The surface this nanobody covers is largely helical, a patch of aliphatic and aromatic side chains bordered by glutamates. It belongs to the target, an antitoxin SocA-like Panacea domain-containing protein from Bacillus. Nothing here is measured experimentally: all structures and binding effects are computational predictions.

Target sequence: MEMVYSALEVAKWFLVRNNAAINEFGSENLTHLKLQKLMYYAQGIHLAYTSEELFSDELFAWEHGPVAPRVYEEYKGNREILFKPTEDDLNIFKHVQSKEVTRNVLEVVYEHYGKYSAWHLRNMTHDERPWLETQLNDVIDKDLIREFFEAEVLEGNE

Starting nanobody: QVKLEESGGGSVQAGGSLRLSCAASGHISSIYTMGWFRQVPGKEREGVARIVSVDGSTWYADSVRDRFTISQDNAKNTVYLQMNSLKLEDTAIYYCTLRELDPSGPSPLSAVWGQGTQVTVSS

Predicted structure:
């Protein structure tokens, strides 16, 4: 009954959203590295904003930052994801977007973090507690993610 | 800018009740979250309760679940924290906060804080 998504559903939201930007403005394809970083920031911002998770999948501390492995398995291959949305992908997008809070978090994350390169975002995660305090290849504690993003908001306004 | 007016604190014996309120004024988006953090001097702030303006969904820290209730009056941009069955460990300064999504800022999430309201629970 509760609106907890899978990481793959949220990843498809970003891919459909970016595909619209490609079609309308000629934006670049997402790389799988950038997609993973957008996923991490979406979870973190959502946790800080609502105290609830956006997606149920765990994030792992990999060499290049937090990763949702199911999303990695779906899109691994070339650096860029050559995404052509199917009817099912569009339905997933509409489903994820139907909740106003979810839509607003995802749009803000896409607009704010999307302006950075994948490598810049990767470097940002390497300076942040969730990745730094997690042994390589281990699950990043969701409470640690929430605490970090909550603390960043509080400190930024003092 | 957004300003928060807090009220309702004070002293009460263990087992008693208090109600905090926090009214937001200024230029506020239609979608925000409001709630309380609390802080014991010398310790870090911890989240207590939060409500999302648009759908009224709530969150509570485990330490206060089933004892505290957060509610809102959207017409007044005001939230209330009903604190029942108060315990000695609930003694703290309670800070109201309002959070908004802001894609143009240095962070995509911004927060405004109240001045804090002392709650003291005695035995």
């Amino acid at each position: 009954m509760e609106m907890v998504y899978s990481a793959l559903e949220v990843a498809k939201w970003f891919l459909v959203r970016n595909n619209a930007a490609i079609n309308e403005f000629g934006s670049e394809n997402l790389t799988h590295l950038k997609l993973q970083k957008l996923m991490y920031y979406a979870q973190g911002i959502h946790l800080a904003y609502t105290s609830e998770e956006l997606f149920s999948d765990e994030l792992f501390a990999w060499e290049h930052g937090p990763v949702a492995p199911r999303v990695y398995e779906e899109y691994k291959g070339n650096r860029e994801i050559l995404f052509k949305p199917t009817e099912d992908d569009l339905n997933i997008f509409k489903h994820v977007q139907s909740k106003e809070v979810t839509r607003n978090v995802l749009e803000v994350v896409y607009e704010h973090y999307g302006k950075y390169s994948a490598w810049h975002l990767r470097n940002m995660t390497h300076d942040e507690r969730p990745w730094l305090e997690t042994q390589l290849n281990d699950v990043i504690d969701k409470d640690l993610i929430r605490e970090f993003f909550e603390a960043e908001v509080l400190e930024g306004n003092e | 800018q957004v300003k928060l007016e807090e009220s309702g604190g004070g002293s009460v014996q263990a087992g008693g009740s208090l109600r905090l309120s926090c009214a937001a004024s200024g230029h506020i988006s239609s979608i925000y979250t409001m709630g309380w953090f609390r802080q014991v001097p010398g310790k870090e702030r911890e989240g207590v309760a939060r409500i999302v303006s648009v759908d009224g969904s709530t969150w509570y820290a485990d330490s206060v679940r089933d004892r505290f209730t957060i509610s809102q009056d959207n017409a007044k941009n005001t939230v209330y924290l009903q604190m029942n069955s108060l315990k000695l460990e609930d003694t703290a300064i309670y800070y109201c906060t309002l959070r908004e999504l802001d894609p143009s800022g240095p962070s995509p999430l911004s927060a405004v804080w109240g001045q804090g309201t002392q709650v003291t629970v005695s035995s």

Numbering runs sequentially along each chain, with no antibody scheme. At the outset, the binder's CDR3 loop lays Leu101, Pro103, Pro108 and Leu109 across a patch that includes target Ile45, Tyr49, Val108 and Val153. Binder Arg45 and Arg50 pair with target Glu158 and Glu150, respectively. Each mutant is built on, and compared with, the best design so far, called the working design.

## Mutant 1: Y32L, T33M, R50H

With Y32L, T33M and R50H, affinity for the target will probably decrease. In CDR1, Met33 still lies against target Tyr49 but lacks threonine's hydrogen bond to its backbone, while position 32 remains peripheral. In CDR2, His50 bonds to the backbone of target Thr50 but gives up arginine's links to target Ala48, Ser51 and Glu150. These polar losses are a plausible cause, since histidine is shorter and usually uncharged. The starting design is kept.

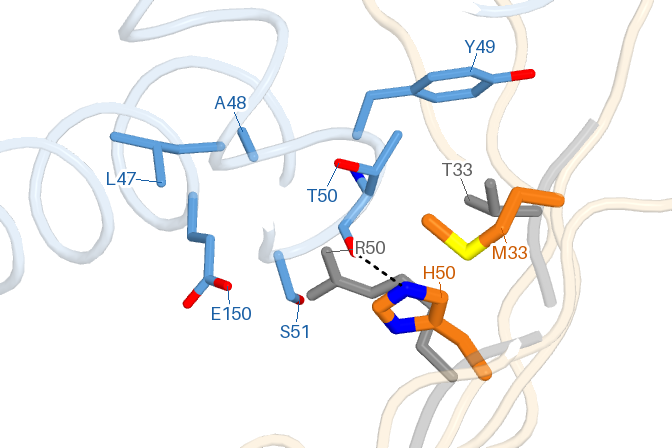
R50H and T33M near target Ala48, Tyr49, Thr50 and Glu150, with old side chains gray, new ones orange and target residues blue. Only one of the repeated predictions is pictured each time, with dashes for its possible hydrogen bonds; some don't hold up in repeat predictions, and the text doesn't count them.

## Mutant 2: R50M, W59R, L101I

Following R50M, W59R and L101I, the complex shows greatly impaired predicted binding. Neutral Met50 loses arginine's hydrogen bonds and its salt bridge to target Glu150, which Arg59's new bridge to target Glu52 may be unable to offset. Ile101 keeps leucine's partners, but nearby binder Pro103 lets go of target Val108 and His112. All three replacements are dropped.

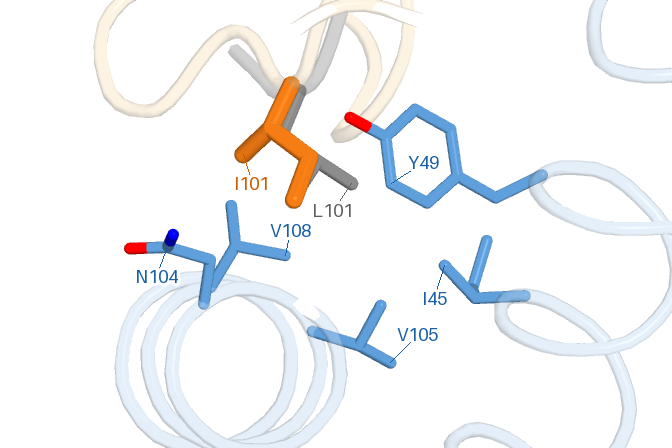
L101I among target Tyr49, Asn104, Val105 and Val108.

## Mutant 3: P108M

The P108M mutant is expected to bind far less avidly than the working design. Methionine keeps proline's contacts with target Ile45, His112 and Tyr113 and adds Val108, yet binder Pro103 loses its backbone hydrogen bond to target His112. The longer side chain may push the loop out of position, so an added contact need not be a gain. Proline stays.

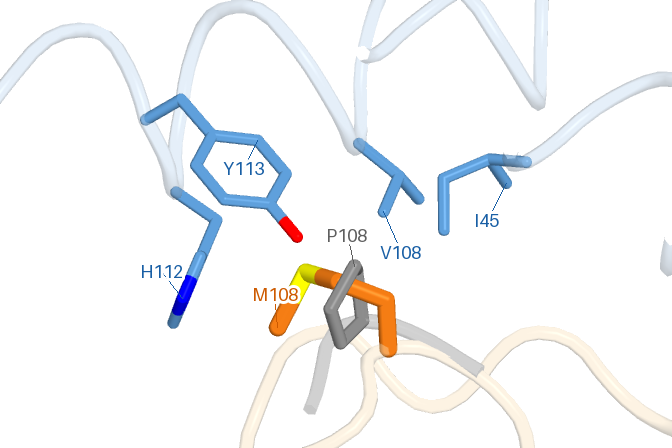
P108M beside target Ile45, Val108, His112 and Tyr113.

## Mutant 4: Y32F, P103I, L109F

For Y32F, P103I and L109F, the computed outcome is strongly negative for binding. Phe32 makes no lasting contact, Ile103 loses the backbone bond to target His112, and Phe109 trades target Ala48 for Ile45. The whole binder shifts, breaking hydrogen bonds from its Thr33 and Arg99 to the target backbone. Extra bulk in CDR3 may be responsible, and the mutant is set aside.

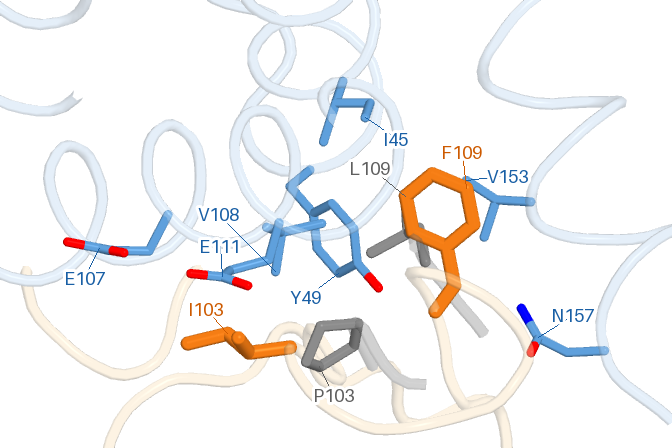
L109F and P103I with target Ile45, Tyr49, Val108, Glu111 and Val153.

## Mutant 5: Y32R, R99F, S107R

With Y32R, R99F and S107R, affinity will probably increase. In CDR3, Phe99 exchanges arginine's hydrogen bond to target Ala48 for packing against target Tyr49, Val153 and Leu154, a largely nonpolar site that should suit an uncharged side chain. Binder Arg32 and Ile31 now bond to target Tyr49 through their backbones, while Arg107 only skims the surface. No replacement can be credited alone, and all three enter the working design.

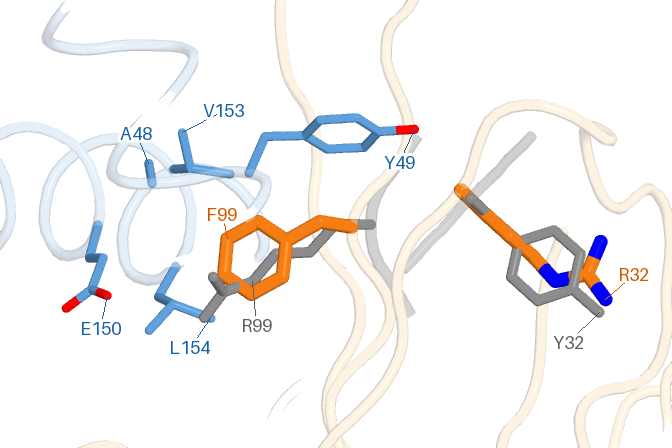
R99F and Y32R near target Tyr49, Val153 and Leu154.

## Mutant 6: R107S, L109W, A111Q

Following R107S, L109W and A111Q, modelled binding is severely impaired. In CDR3, Trp109 reaches target Ile45 but leaves Ala48 and Tyr49, and Ser107 has no steady partner. Gln111 swaps a backbone bond with target Asn157 for contacts with target Val153 and Leu154. Binder Phe99 and Pro108 each lose a partner too, suggesting that the larger residues disturb the loop's seating. None is kept.

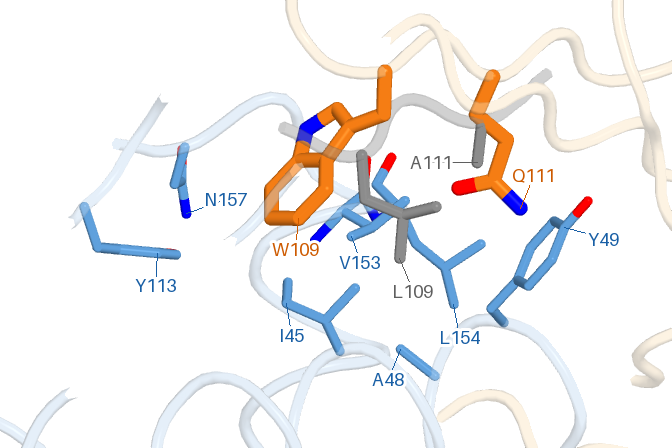
L109W and A111Q near target Ile45, Tyr49, Val153, Leu154 and Asn157.

## Mutant 7: F99W

The F99W mutant is predicted to bind about as well as the working design. Tryptophan retains target Tyr49, Val153 and Leu154 and extends to Ala48 and Glu150. The site appears to have room for a larger ring without rewarding it, so Phe99 remains.

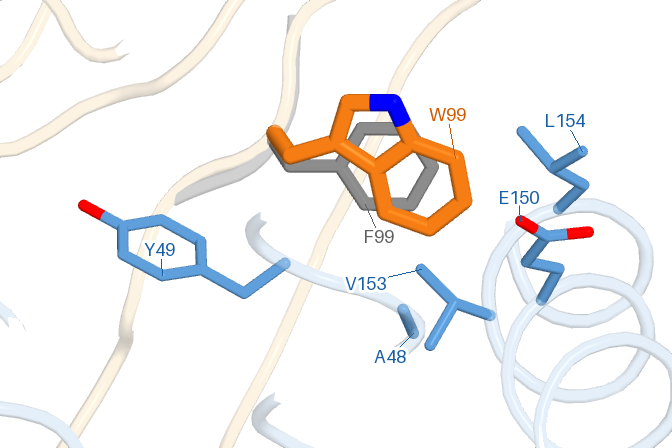
F99W among target Ala48, Tyr49, Glu150, Val153 and Leu154.

## Mutant 8: F99L

For F99L, the computed outcome is essentially flat for binding. Of phenylalanine's partners, leucine keeps only target Tyr49. Binder Arg50 also loses its bonds to the backbone of target Ala48 and Tyr49, while binder Leu101 regains contact with target Val108. Position 99 seems to accept hydrophobic residues of quite different sizes, aromatic or not. The working design is unchanged.

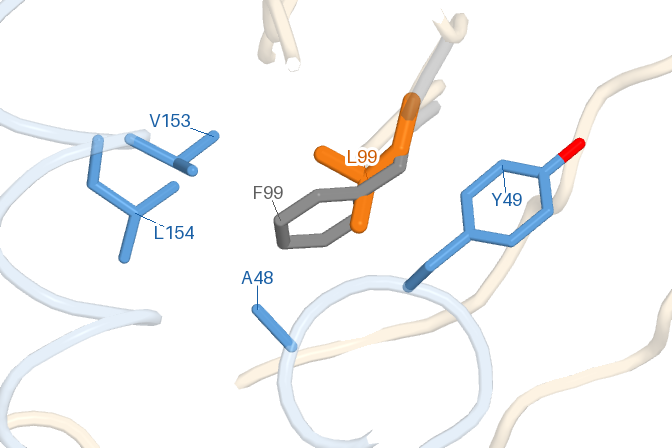
F99L beside target Ala48, Tyr49, Val153 and Leu154.

## Mutant 9: V54T, L101G, A111P

With V54T, L101G and A111P, affinity will probably fall steeply. No reliable bound arrangement emerges, so only the old contacts offer clues. Glycine removes the leucine that rests against target Tyr49, Asn104 and Val105. Proline, lacking an amide hydrogen, could disrupt the backbone bond to target Asn157, and threonine alters a CDR2 contact with target Glu100. All are rejected.

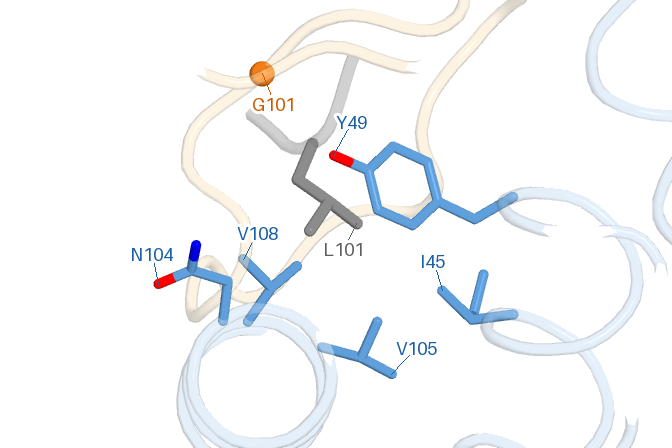
L101G laid onto the earlier design's pose, near target Tyr49, Asn104, Val105 and Val108.

## Mutant 10: L109H

Following L109H, the complex shows impaired predicted binding. Histidine keeps target Val153 and reaches Ile45 and Glu152, but abandons Ala48 and Tyr49. A flat, polar ring probably fits this hydrophobic spot less well than leucine. Binder Arg50 loses hydrogen bonds too, although F99L loses the same ones without evident cost. Leu109 stays.

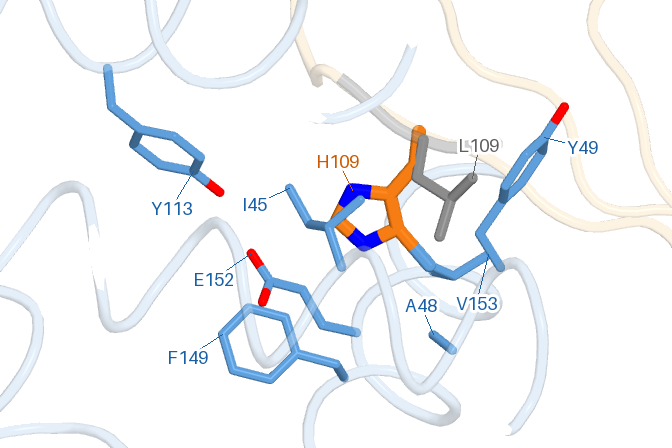
L109H among target Ile45, Ala48, Tyr49, Glu152 and Val153.

## Mutant 11: T33M, W59G, F99L

The T33M, W59G and F99L mutant is expected to bind much less avidly than the working design. Met33 again lacks the hydrogen bond to target Tyr49, and binder residues 31 and 32 lose theirs. Gly59 removes the ring that covers target Ser51 and Glu52. Since F99L is neutral alone, suspicion falls on the other two replacements or on the combination. None carries forward.

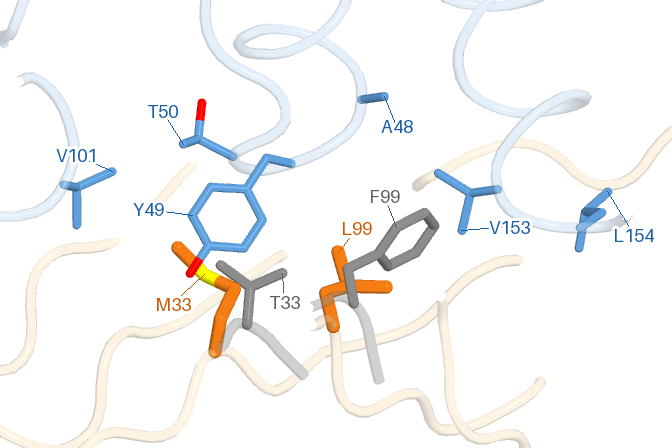
F99L and T33M near target Tyr49, Thr50, Val153 and Leu154.

## Mutant 12: S110D

For S110D, the computed outcome is strongly negative for binding. This CDR3 serine only brushes target Val153, and aspartate has no persistent contact. Farther away, binder Ile31 and Arg50 lose bonds to target Tyr49, and framework Phe37 leaves target Glu150. Local contacts do not explain so large an effect, though repulsion from the acidic surface or a changed loop shape might. Serine is retained.

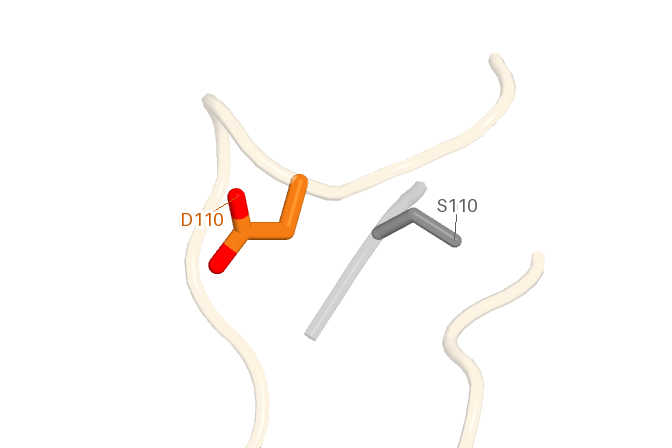
S110D with the old binder laid onto the new pose and no target residue close enough to be drawn.

## Mutant 13: G105D, R107L, L109K

With G105D, R107L and L109K, affinity will probably drop sharply, and the binder can no longer be placed with confidence. Lysine puts a charge where leucine meets target Ala48, Tyr49 and Val153, which is likely to be costly. The other replacements make CDR3 more acidic at positions that previously just grazed the target. The mutant is discarded.

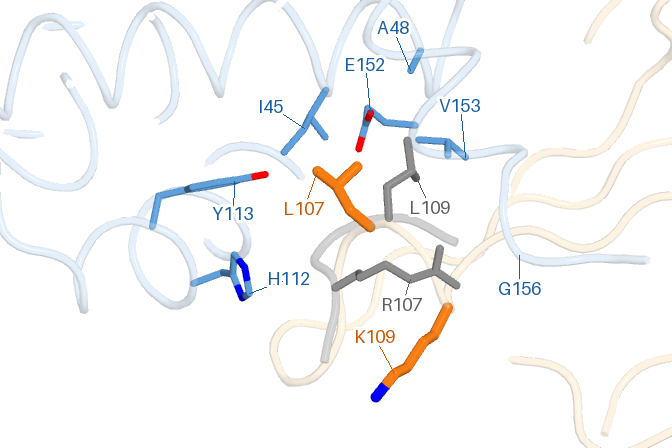
R107L and L109K with target Ile45, Ala48, His112, Glu152 and Val153.

## Mutant 14: P108G

Following P108G, the complex shows improved predicted binding. Glycine itself makes only slight contact, giving up proline's packing against target Ile45, His112 and Tyr113. Its neighbor Arg107, however, now forms salt bridges with target Glu128 and Glu152 and a backbone bond to target Tyr113, and binder Leu101 recovers target Val108. A small, flexible residue seems to let the loop settle, whereas methionine may have crowded it. Gly108 joins the working design.

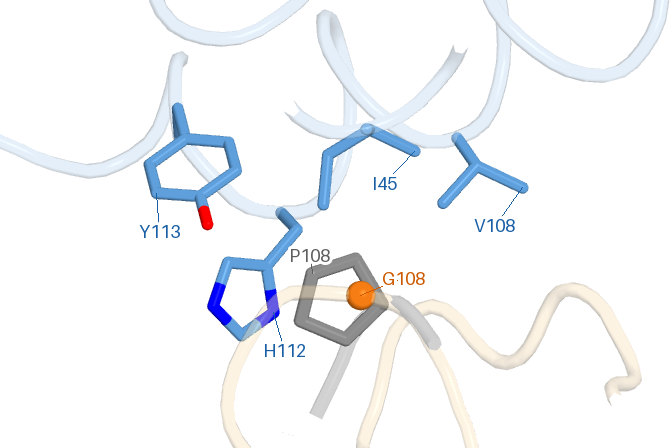
P108G beside target Ile45, Val108, His112 and Tyr113.

## Mutant 15: I31L, P103H, R107N

The I31L, P103H and R107N mutant is predicted to bind much as the working design does. Leu31 keeps isoleucine's contacts and adds target Asn104. His103 picks up target Glu107 but loses Glu111 and the bond to His112, while Asn107 forfeits arginine's salt bridges. The contacts do not explain the tie, which cautions against treating those bridges or the His112 bond as essential. The working design stands.

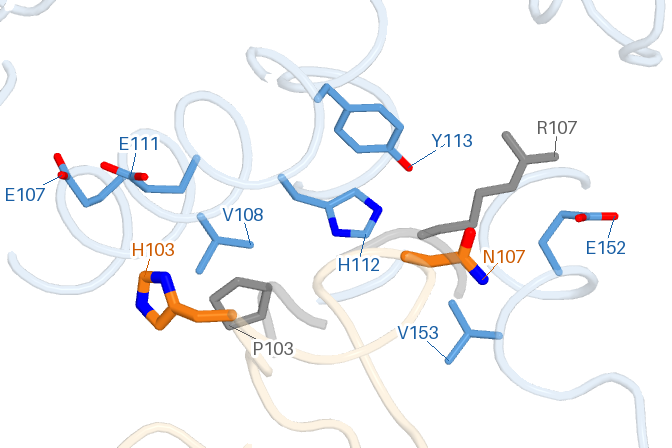
R107N and P103H near target Glu107, Val108, His112, Tyr113 and Glu152.

## Mutant 16: R50Y, D102W, R107G

For R50Y, D102W and R107G, the computed outcome is strongly negative for binding, with no dependable model of the complex. Both replaced arginines had paired with target glutamates, and tryptophan adds bulk where aspartate scarcely reached target Val108. As losing Arg107 is tolerated in the previous mutant, positions 50 and 102 are the likelier causes. None is adopted.

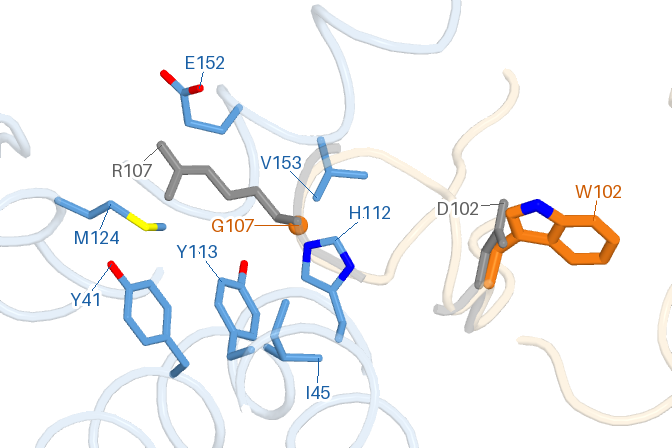
R107G and D102W with target His112, Tyr113, Glu152 and Val153.

## What the target wants from a binder

The best design overall is mutant 14, carrying Y32R, R99F, S107R and P108G. Its interface is modelled with confidence, and its predicted binding is far better than that of the starting nanobody.

Final sequence: QVKLEESGGGSVQAGGSLRLSCAASGHISSIRTMGWFRQVPGKEREGVARIVSVDGSTWYADSVRDRFTISQDNAKNTVYLQMNSLKLEDTAIYYCTLFELDPSGPRGLSAVWGQGTQVTVSS

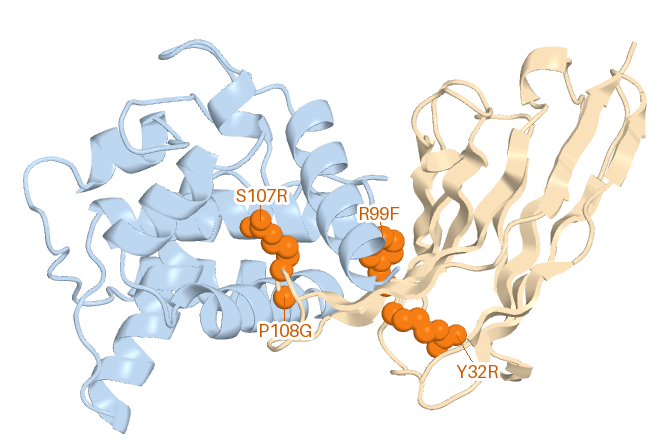
The whole final complex, with the target pale blue, the binder pale orange and side chains that differ from the start as orange spheres.

The predictions favor a hydrophobic CDR3 core around target Tyr49. Binder position 99 accepts phenylalanine, tryptophan or leucine, Leu101 covers target Val105 and Val108, and position 109 does best as leucine, against target Ile45 and Val153. At binder position 108, glycine is preferred, apparently for the room it gives its neighbors.

Around that core, the predictions favor keeping binder Thr33 and Arg50, which hydrogen-bond to the target backbone, and Trp59, which covers target Ser51 and Glu52. Every mutant altering these fares worse, though always with other replacements present. Binder Arg45, Arg50 and Arg107 meet the acidic rim, with Arg107 seemingly replaceable. The changes to avoid are a long side chain at binder position 108, rings or charge at 109, aspartate at 110 and, less certainly, removal of the side chain at 101.